The target is a SpoIIAA-like protein from Salinimicrobium. The site is a largely helical patch of its surface, with an adjoining loop.

Target sequence: MARPLKTLELEFTVLEFFDNYVISQPREGELLAGKQVAALVEVCSDFYAEKNFVYLSYRVNDYNVNPTIYLNLNEVRNLAGIGVVSRKPSSLNMASFEKRFCKIPYEIFLDLDKALLWTQEVIEEKNKKADL

Starting design, a 71-residue minibinder: QDEVERLERKFYRLFRRSGDVDFYYRYFRMFKEQFEELEKENDKESEKQREEIKIVLKELIKVAEEILASQ

Predicted starting complex, target first:
Amino acid sequence: MARPLKTLELEFTVLEFFDNYVISQPREGELLAGKQVAALVEVCSDFYAEKNFVYLSYRVNDYNVNPTIYLNLNEVRNLAGIGVVSRKPSSLNMASFEKRFCKIPYEIFLDLDKALLWTQEVIEEKNKKADL
Amino acid sequence: QDEVERLERKFYRLFRRSGDVDFYYRYFRMFKEQFEELEKENDKESEKQREEIKIVLKELIKVAEEILASQ
Repeated sequence: MARPLKTLELEFTVLEFFDNYVISQPREGELLAGKQVAALVEVCSDFYAEKNFVYLSYRVNDYNVNPTIYLNLNEVRNLAGIGVVSRKPSSLNMASFEKRFCKIPYEIFLDLDKALLWTQEVIEEKNKKADL
Repeated sequence: QDEVERLERKFYRLFRRSGDVDFYYRYFRMFKEQFEELEKENDKESEKQREEIKIVLKELIKVAEEILASQ
């Protein structure tokens, strides 16, 4: 596994930034809602600027997401997709429900390797559309 | 207000038909509780959040309907 280019600790998650993806590991018992998303958008914009990237949620802890946060994510123009990685049934069920609110590519994986393969496909696809 | 209670009665009828929707009914109850807390406030942010929760409640009902239709 490559080392992250930057690690950033927020009150509600830990972020590991890579070339074109960021891995977020939300903390136990947190709620991801509008305030948390605004913080994530800000720090990701600071790091990636206009570069296309994927956000990967690595769900090893129990936490909740307000699925309405996905309704406006298409406004983050260089966010190419969202991946969820978890082996917990509750996390997988919640992610499946969240996906219904998301207008950009959103996929759910049992292991990180599959999510990373998907990440490259999504980034590649978005880069092709930008060239047209 | 009355729409949320109508939605709850609708989900409850689905819930009684199958245990397969139990997970989503628990989520429905959780978001309904959040809606009720937001009803104690009347500022614009709380109003926006209440409307967003109604969208979540309606989508939970759709999921339950899809699960039951697939049986």

At the start, the binder's second helix laid F23, Y27 and F31 against the target's N93, M94 and P67, respectively. Its third helix gathered V56, E59, L60 and V63 around target F97, while E59 and E66 formed salt bridges with target R100. All structures and binding outcomes here were computed rather than measured.

## Trial 1: position 66

For E to S at position 66, the computed result was weaker binding than the starting design. The glutamate had paired with target R100, whereas the short, neutral serine made no stable contact, so the lost salt bridge is the likely cause.

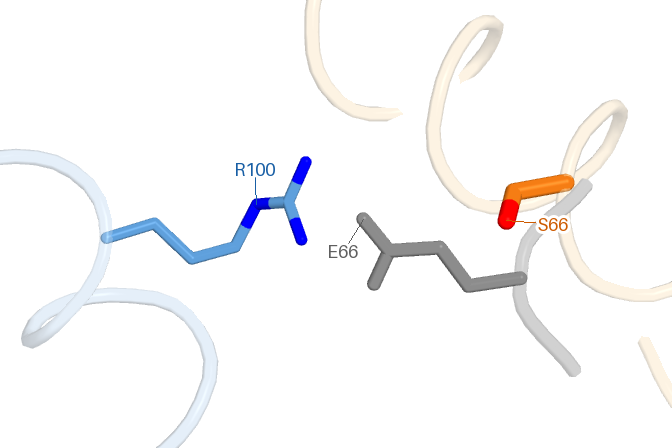
E to S at position 66 beside target R100, with the old side chain gray, the new one orange and target residues blue. Throughout, dashed lines are the polar contacts of just the one model drawn; the text follows the consensus of the predictions, so the two can differ.

## Trial 2: positions 27, 52 and 59

Relative to the current lead, still the starting design, Y to M at position 27, E to S at 52 and E to V at 59 greatly weakened the predicted association. The original residues had touched target M94, T68, F97, R100 and F101. The variant could not be placed reliably, leaving its contacts unknown.

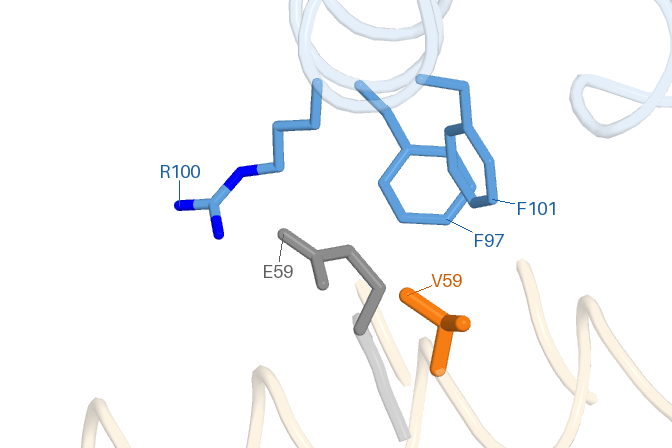
E to V at position 59, with target F97, R100 and F101.

## Trial 3: position 59

With E to V at position 59 alone, predicted affinity diminished, and the pose was again uncertain. Glutamate had lain against target F97 and F101 while pairing with R100. Valine, shorter and uncharged, presumably could not do both jobs.

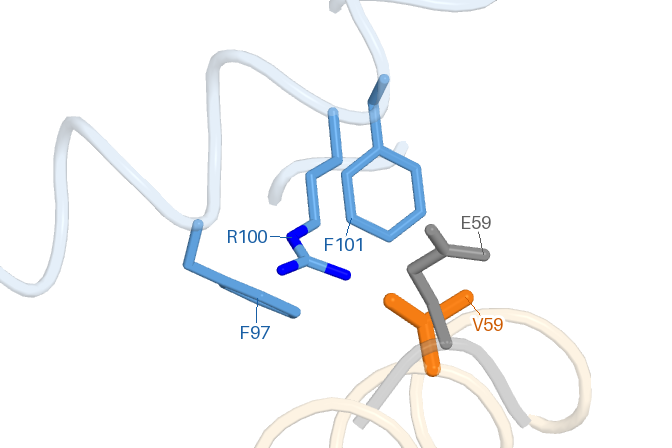
E to V at position 59 beside target F97, R100 and F101.

## Trial 4: positions 23, 56 and 59

For F to Y at position 23, V to I at 56 and E to R at 59, computed binding was far weaker. No trustworthy pose emerged. Arginine facing target R100 could turn attraction into repulsion, although the added bulk near target N93 and P67 may also have mattered.

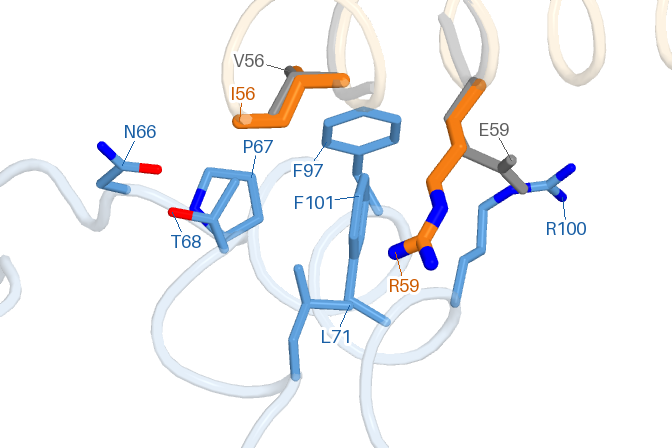
V to I at position 56 and E to R at 59, overlaid on the earlier pose near target P67, F97, R100 and F101.

## Trial 5: positions 21, 58 and 63

Relative to the current lead, V to L at position 21, K to R at 58 and V to F at 63 strengthened the predicted association, and all three were carried forward. Positions 21 and 58 had no persistent target contact before or after. F63 kept valine's contacts with target F97 and R100 and reached S96, while binder Y24 newly settled against target N93, hydrogen bonding to its backbone. The larger ring plausibly covered this helix better, but it was not tested alone.

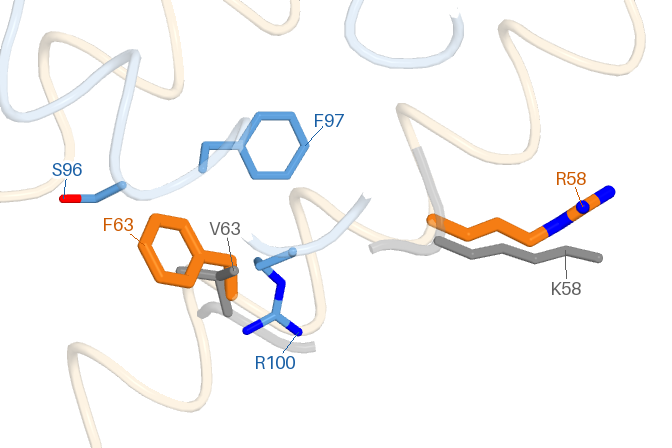
V to F at position 63 and K to R at 58, with target S96, F97 and R100.

## Trial 6: positions 44, 52 and 60

With K to P at position 44, E to D at 52 and L to A at 60, predicted affinity fell below the current lead's. D52 touched target L71 as well as T68, and A60 still met target F97. Binder Y24 gained contact with that ring, but Y27 and E59 lost it. Looser packing around alanine or a proline-strained helix could explain the decline.

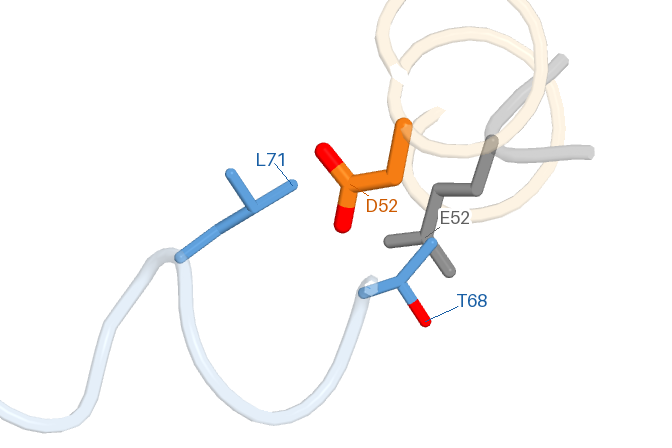
E to D at position 52, with target T68 and L71.

## Trial 7: positions 24, 30 and 52

For Y to N at position 24, M to N at 30 and E to Y at 52, computed binding was much weaker. The old side chains had met target N93, N64 and T68, respectively. Asparagine may be too short to reproduce the binder's Y24 hydrogen bond, but without a dependable pose that remains conjecture.

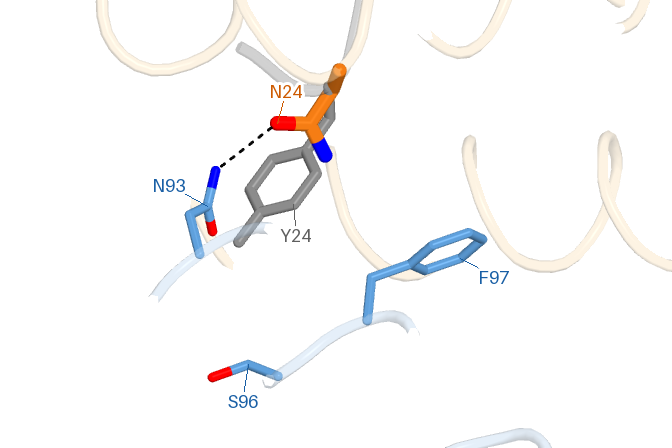
Y to N at position 24, with target N93, S96 and F97.

## Trial 8: positions 31, 34 and 60

Against the current lead, F to Y at position 31, Q to S at 34 and L to I at 60 sharply weakened the predicted association. Y31 stayed against target N66 and P67 and added a hydrogen bond to the V65 backbone. S34 lost only glancing contacts, and I60 still touched target F97. However, binder Y24 and Y27 lost their hydrogen bonds to the target backbone at N93 and V65, so the new bond apparently did not offset disruption elsewhere.

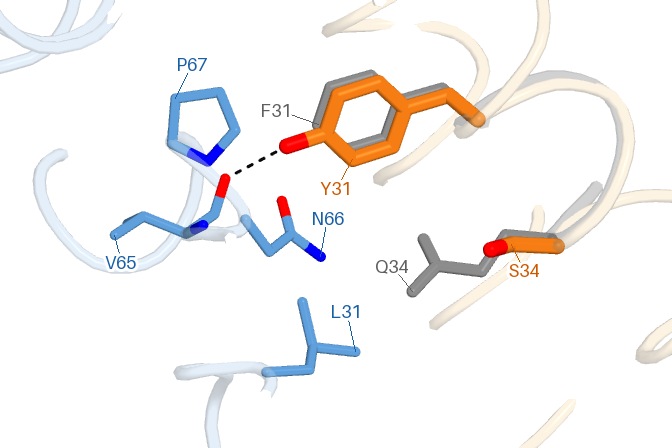
F to Y at position 31 and Q to S at 34, with target L31, V65, N66 and P67.

## Trial 9: positions 23, 27 and 31

With F to Q at position 23, Y to K at 27 and F to N at 31, predicted affinity dropped steeply. Q23 kept target M94 but lost S90 and N93. K27 preserved the hydrogen bond to target V65 but left M94 and F97, and N31 lost target N66 and P67. Replacing these rings with polar side chains probably removed too much packing surface.

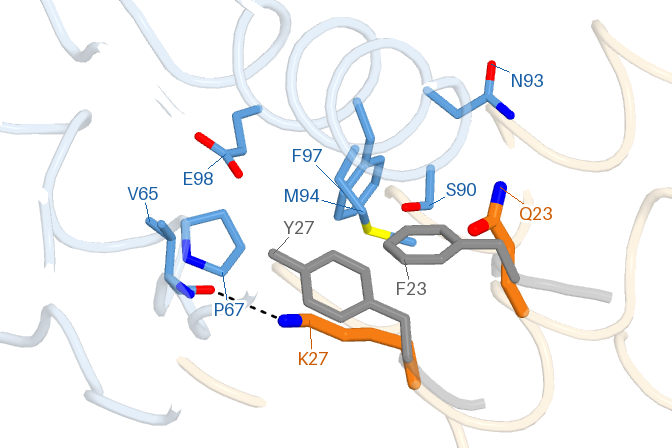
Y to K at position 27 and F to Q at 23, with target V65, S90, N93, M94 and F97.

## Trial 10: position 66

For E to S at position 66, now made on the current lead, computed binding was again weaker. The salt bridge to target R100 vanished, and binder V56 lost contact with target F101. The same result in two backgrounds suggests that this charge pair mattered.

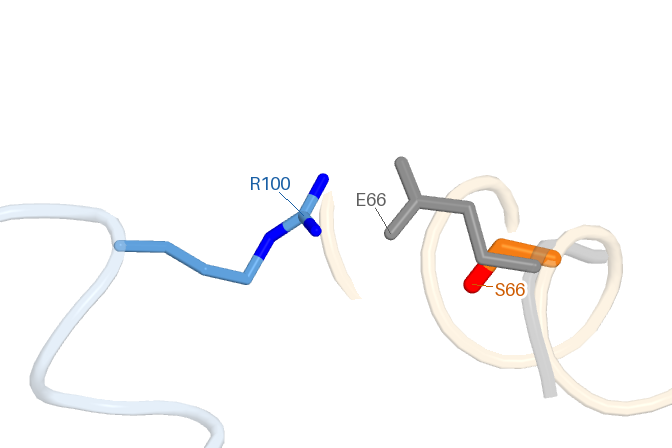
E to S at position 66, with target R100.

## Trial 11: positions 31, 41 and 55

Relative to the current lead, F to L at position 31, E to S at 41 and I to L at 55 strengthened the predicted association, and all were kept. L55 rested against target F101, which isoleucine had only grazed. Binder L31 gave up target N66 and P67, and loop position 41 stayed out of contact. Better coverage of target F101 may explain the gain; the ring at binder position 31 was dispensable in this combination.

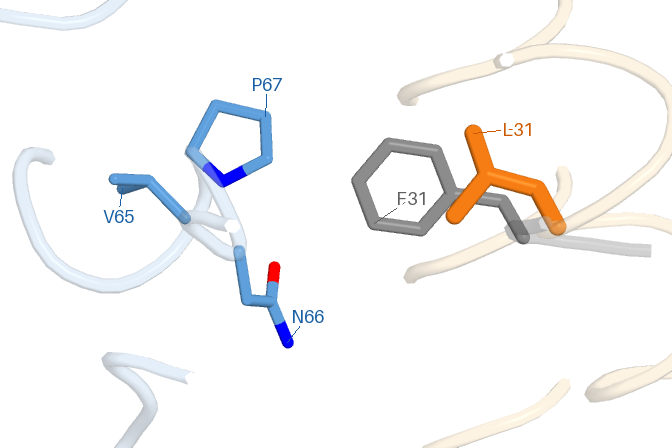
F to L at position 31, with target V65, N66 and P67.

## Trial 12: positions 24, 27 and 59

With Y to Q at position 24, Y to V at 27 and E to A at 59, predicted affinity diminished greatly. Q24 only brushed target N93, V27 traded target M94 and F97 for P67, and both backbone hydrogen bonds disappeared. A59 retained only target F101. The binder shifted and picked up contacts at target N66 and L71, which apparently could not compensate.

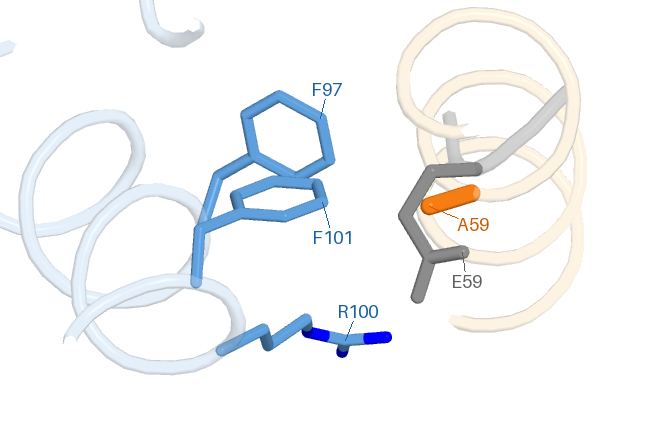
E to A at position 59, with target F97, R100 and F101.

## Trial 13: position 51

For E to K at position 51, computed binding was tighter, and this variant became the current lead. Neither side chain held a contact with the target, so the contacts do not explain the gain. The charge reversal might have acted within the third helix or through longer-range electrostatics.

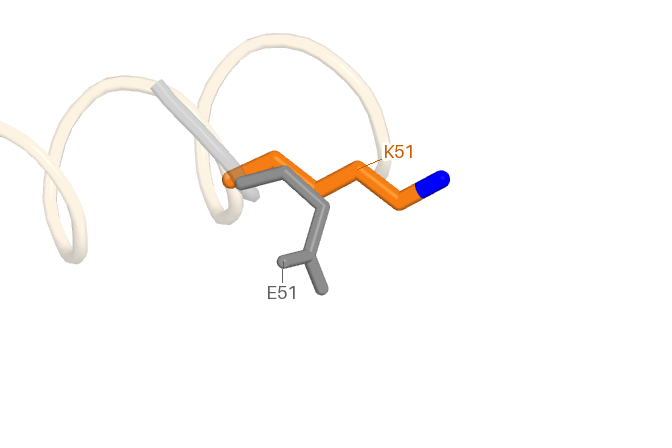
E to K at position 51, with no target residue close enough to draw.

## Trial 14: positions 29, 43 and 70

Relative to the current lead, R to Q at position 29, D to S at 43 and S to A at 70 left the predicted association about the same, and were not kept. None engaged the target before or after, consistent with tolerant positions outside the interface.

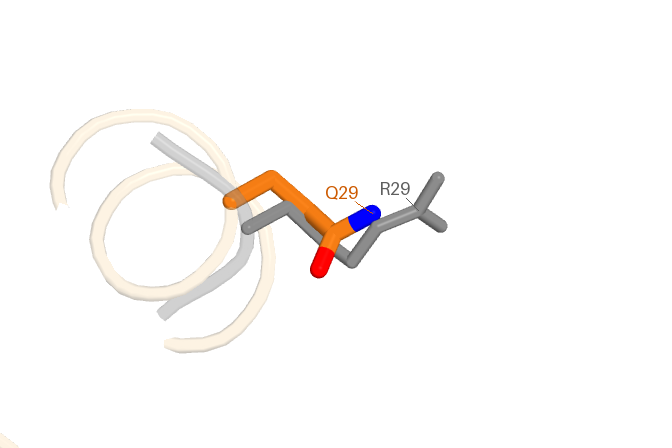
R to Q at position 29, with no target residue near enough to show.

## Trial 15: positions 23, 56 and 63

With F to Q at position 23, V to Y at 56 and F to W at 63, predicted affinity fell far below the current lead's. The pose was unreliable. V56 had nestled among target P67, F97 and F101, where tyrosine may not fit, but losing the ring at binder position 23 or enlarging the one at 63 could also be responsible.

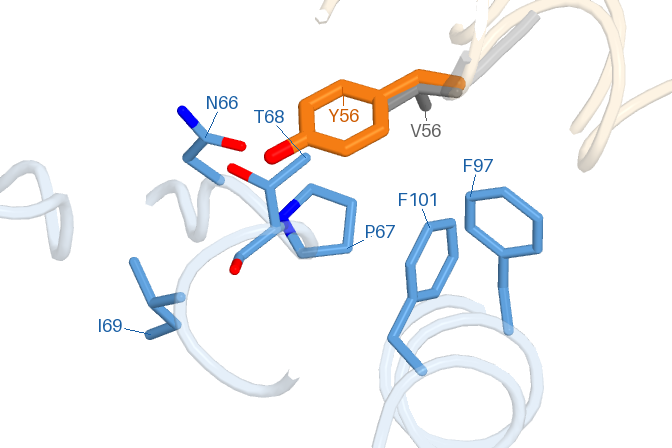
V to Y at position 56, overlaid on the earlier pose near target P67, T68, F97 and F101.

## Trial 16: position 22

For D to P at position 22, computed binding was far weaker. Neither residue contacted the target steadily, yet binder Y24 lost its hold on target N93 and binder F63 left target S96, while contacts appeared at target N64, P67 and L71. Proline lacks a backbone amide hydrogen and probably distorted the second helix just ahead of its interface aromatics.

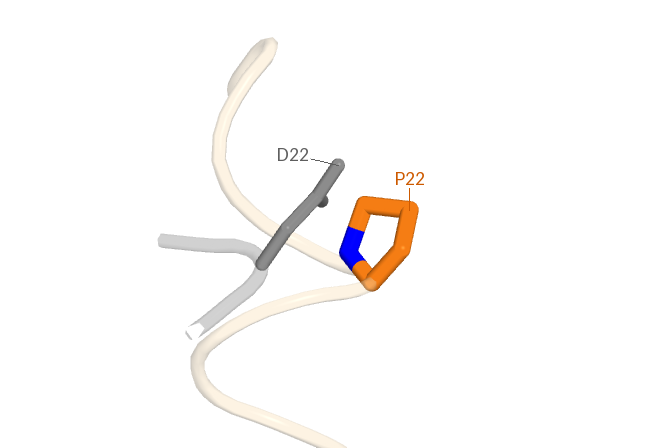
D to P at position 22, with the old binder overlaid on the new pose and no target residue close enough to draw.

## Trial 17: positions 23, 62 and 66

Against the current lead, F to L at position 23, K to L at 62 and E to K at 66 greatly weakened the predicted association. L23 kept only target M94, position 62 still just skimmed target R100, and K66 lost the salt bridge. New hydrogen bonds from binder Y27 and Q34 to target V65 and N66 seemingly could not make up for the reduced packing and reversed charge.

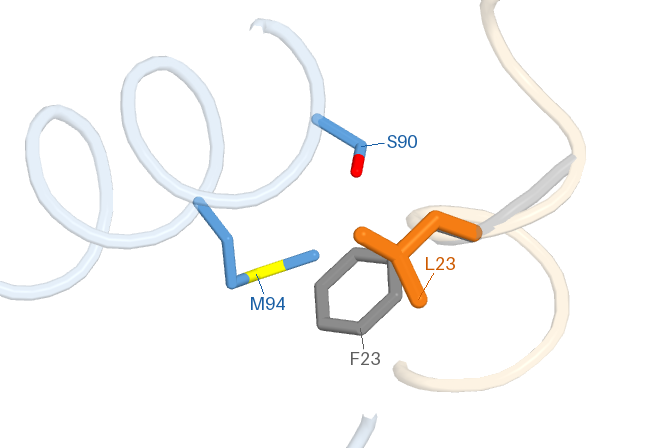
F to L at position 23, with the old binder overlaid on the new pose near target S90 and M94.

## The resulting design

The best design came from trial 13 and was predicted to bind far better than the start. It carried L21, R58 and F63 from trial 5, L31, S41 and L55 from trial 11, and K51.

Final sequence: QDEVERLERKFYRLFRRSGDLDFYYRYFRMLKEQFEELEKSNDKESEKQRKEIKLVLRELIKFAEEILASQ

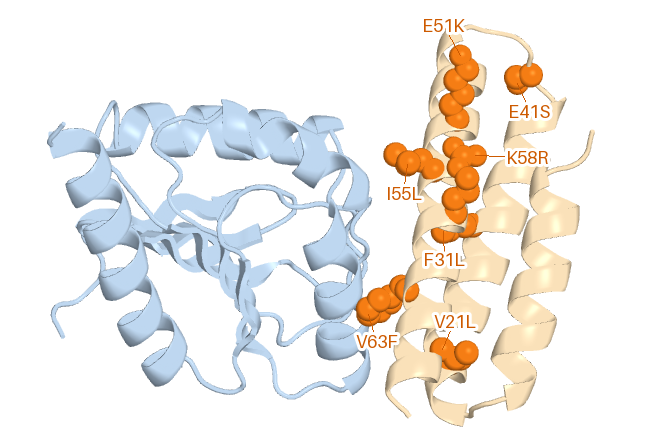
The final complex, with the target pale blue, the binder pale orange and side chains that differ from the start as orange spheres.

In this confidently modelled interface, the predictions favor hydrophobic cover for target F97 and F101: a compact V56, L60 and an aromatic F63, perhaps helped by L55. They favor aromatic F23 and Y27 over target M94, with binder Y24 hydrogen bonding to the target's N93 backbone. These preferences come from grouped mutations, as does the less certain case for binder E52 against target T68. Single mutations support glutamates at binder positions 59 and 66, both pairing with target R100, and lysine at 51. The predictions argue against removing or reversing those acidic charges, replacing several interface rings with smaller or polar side chains, and putting proline in the helix beside those rings.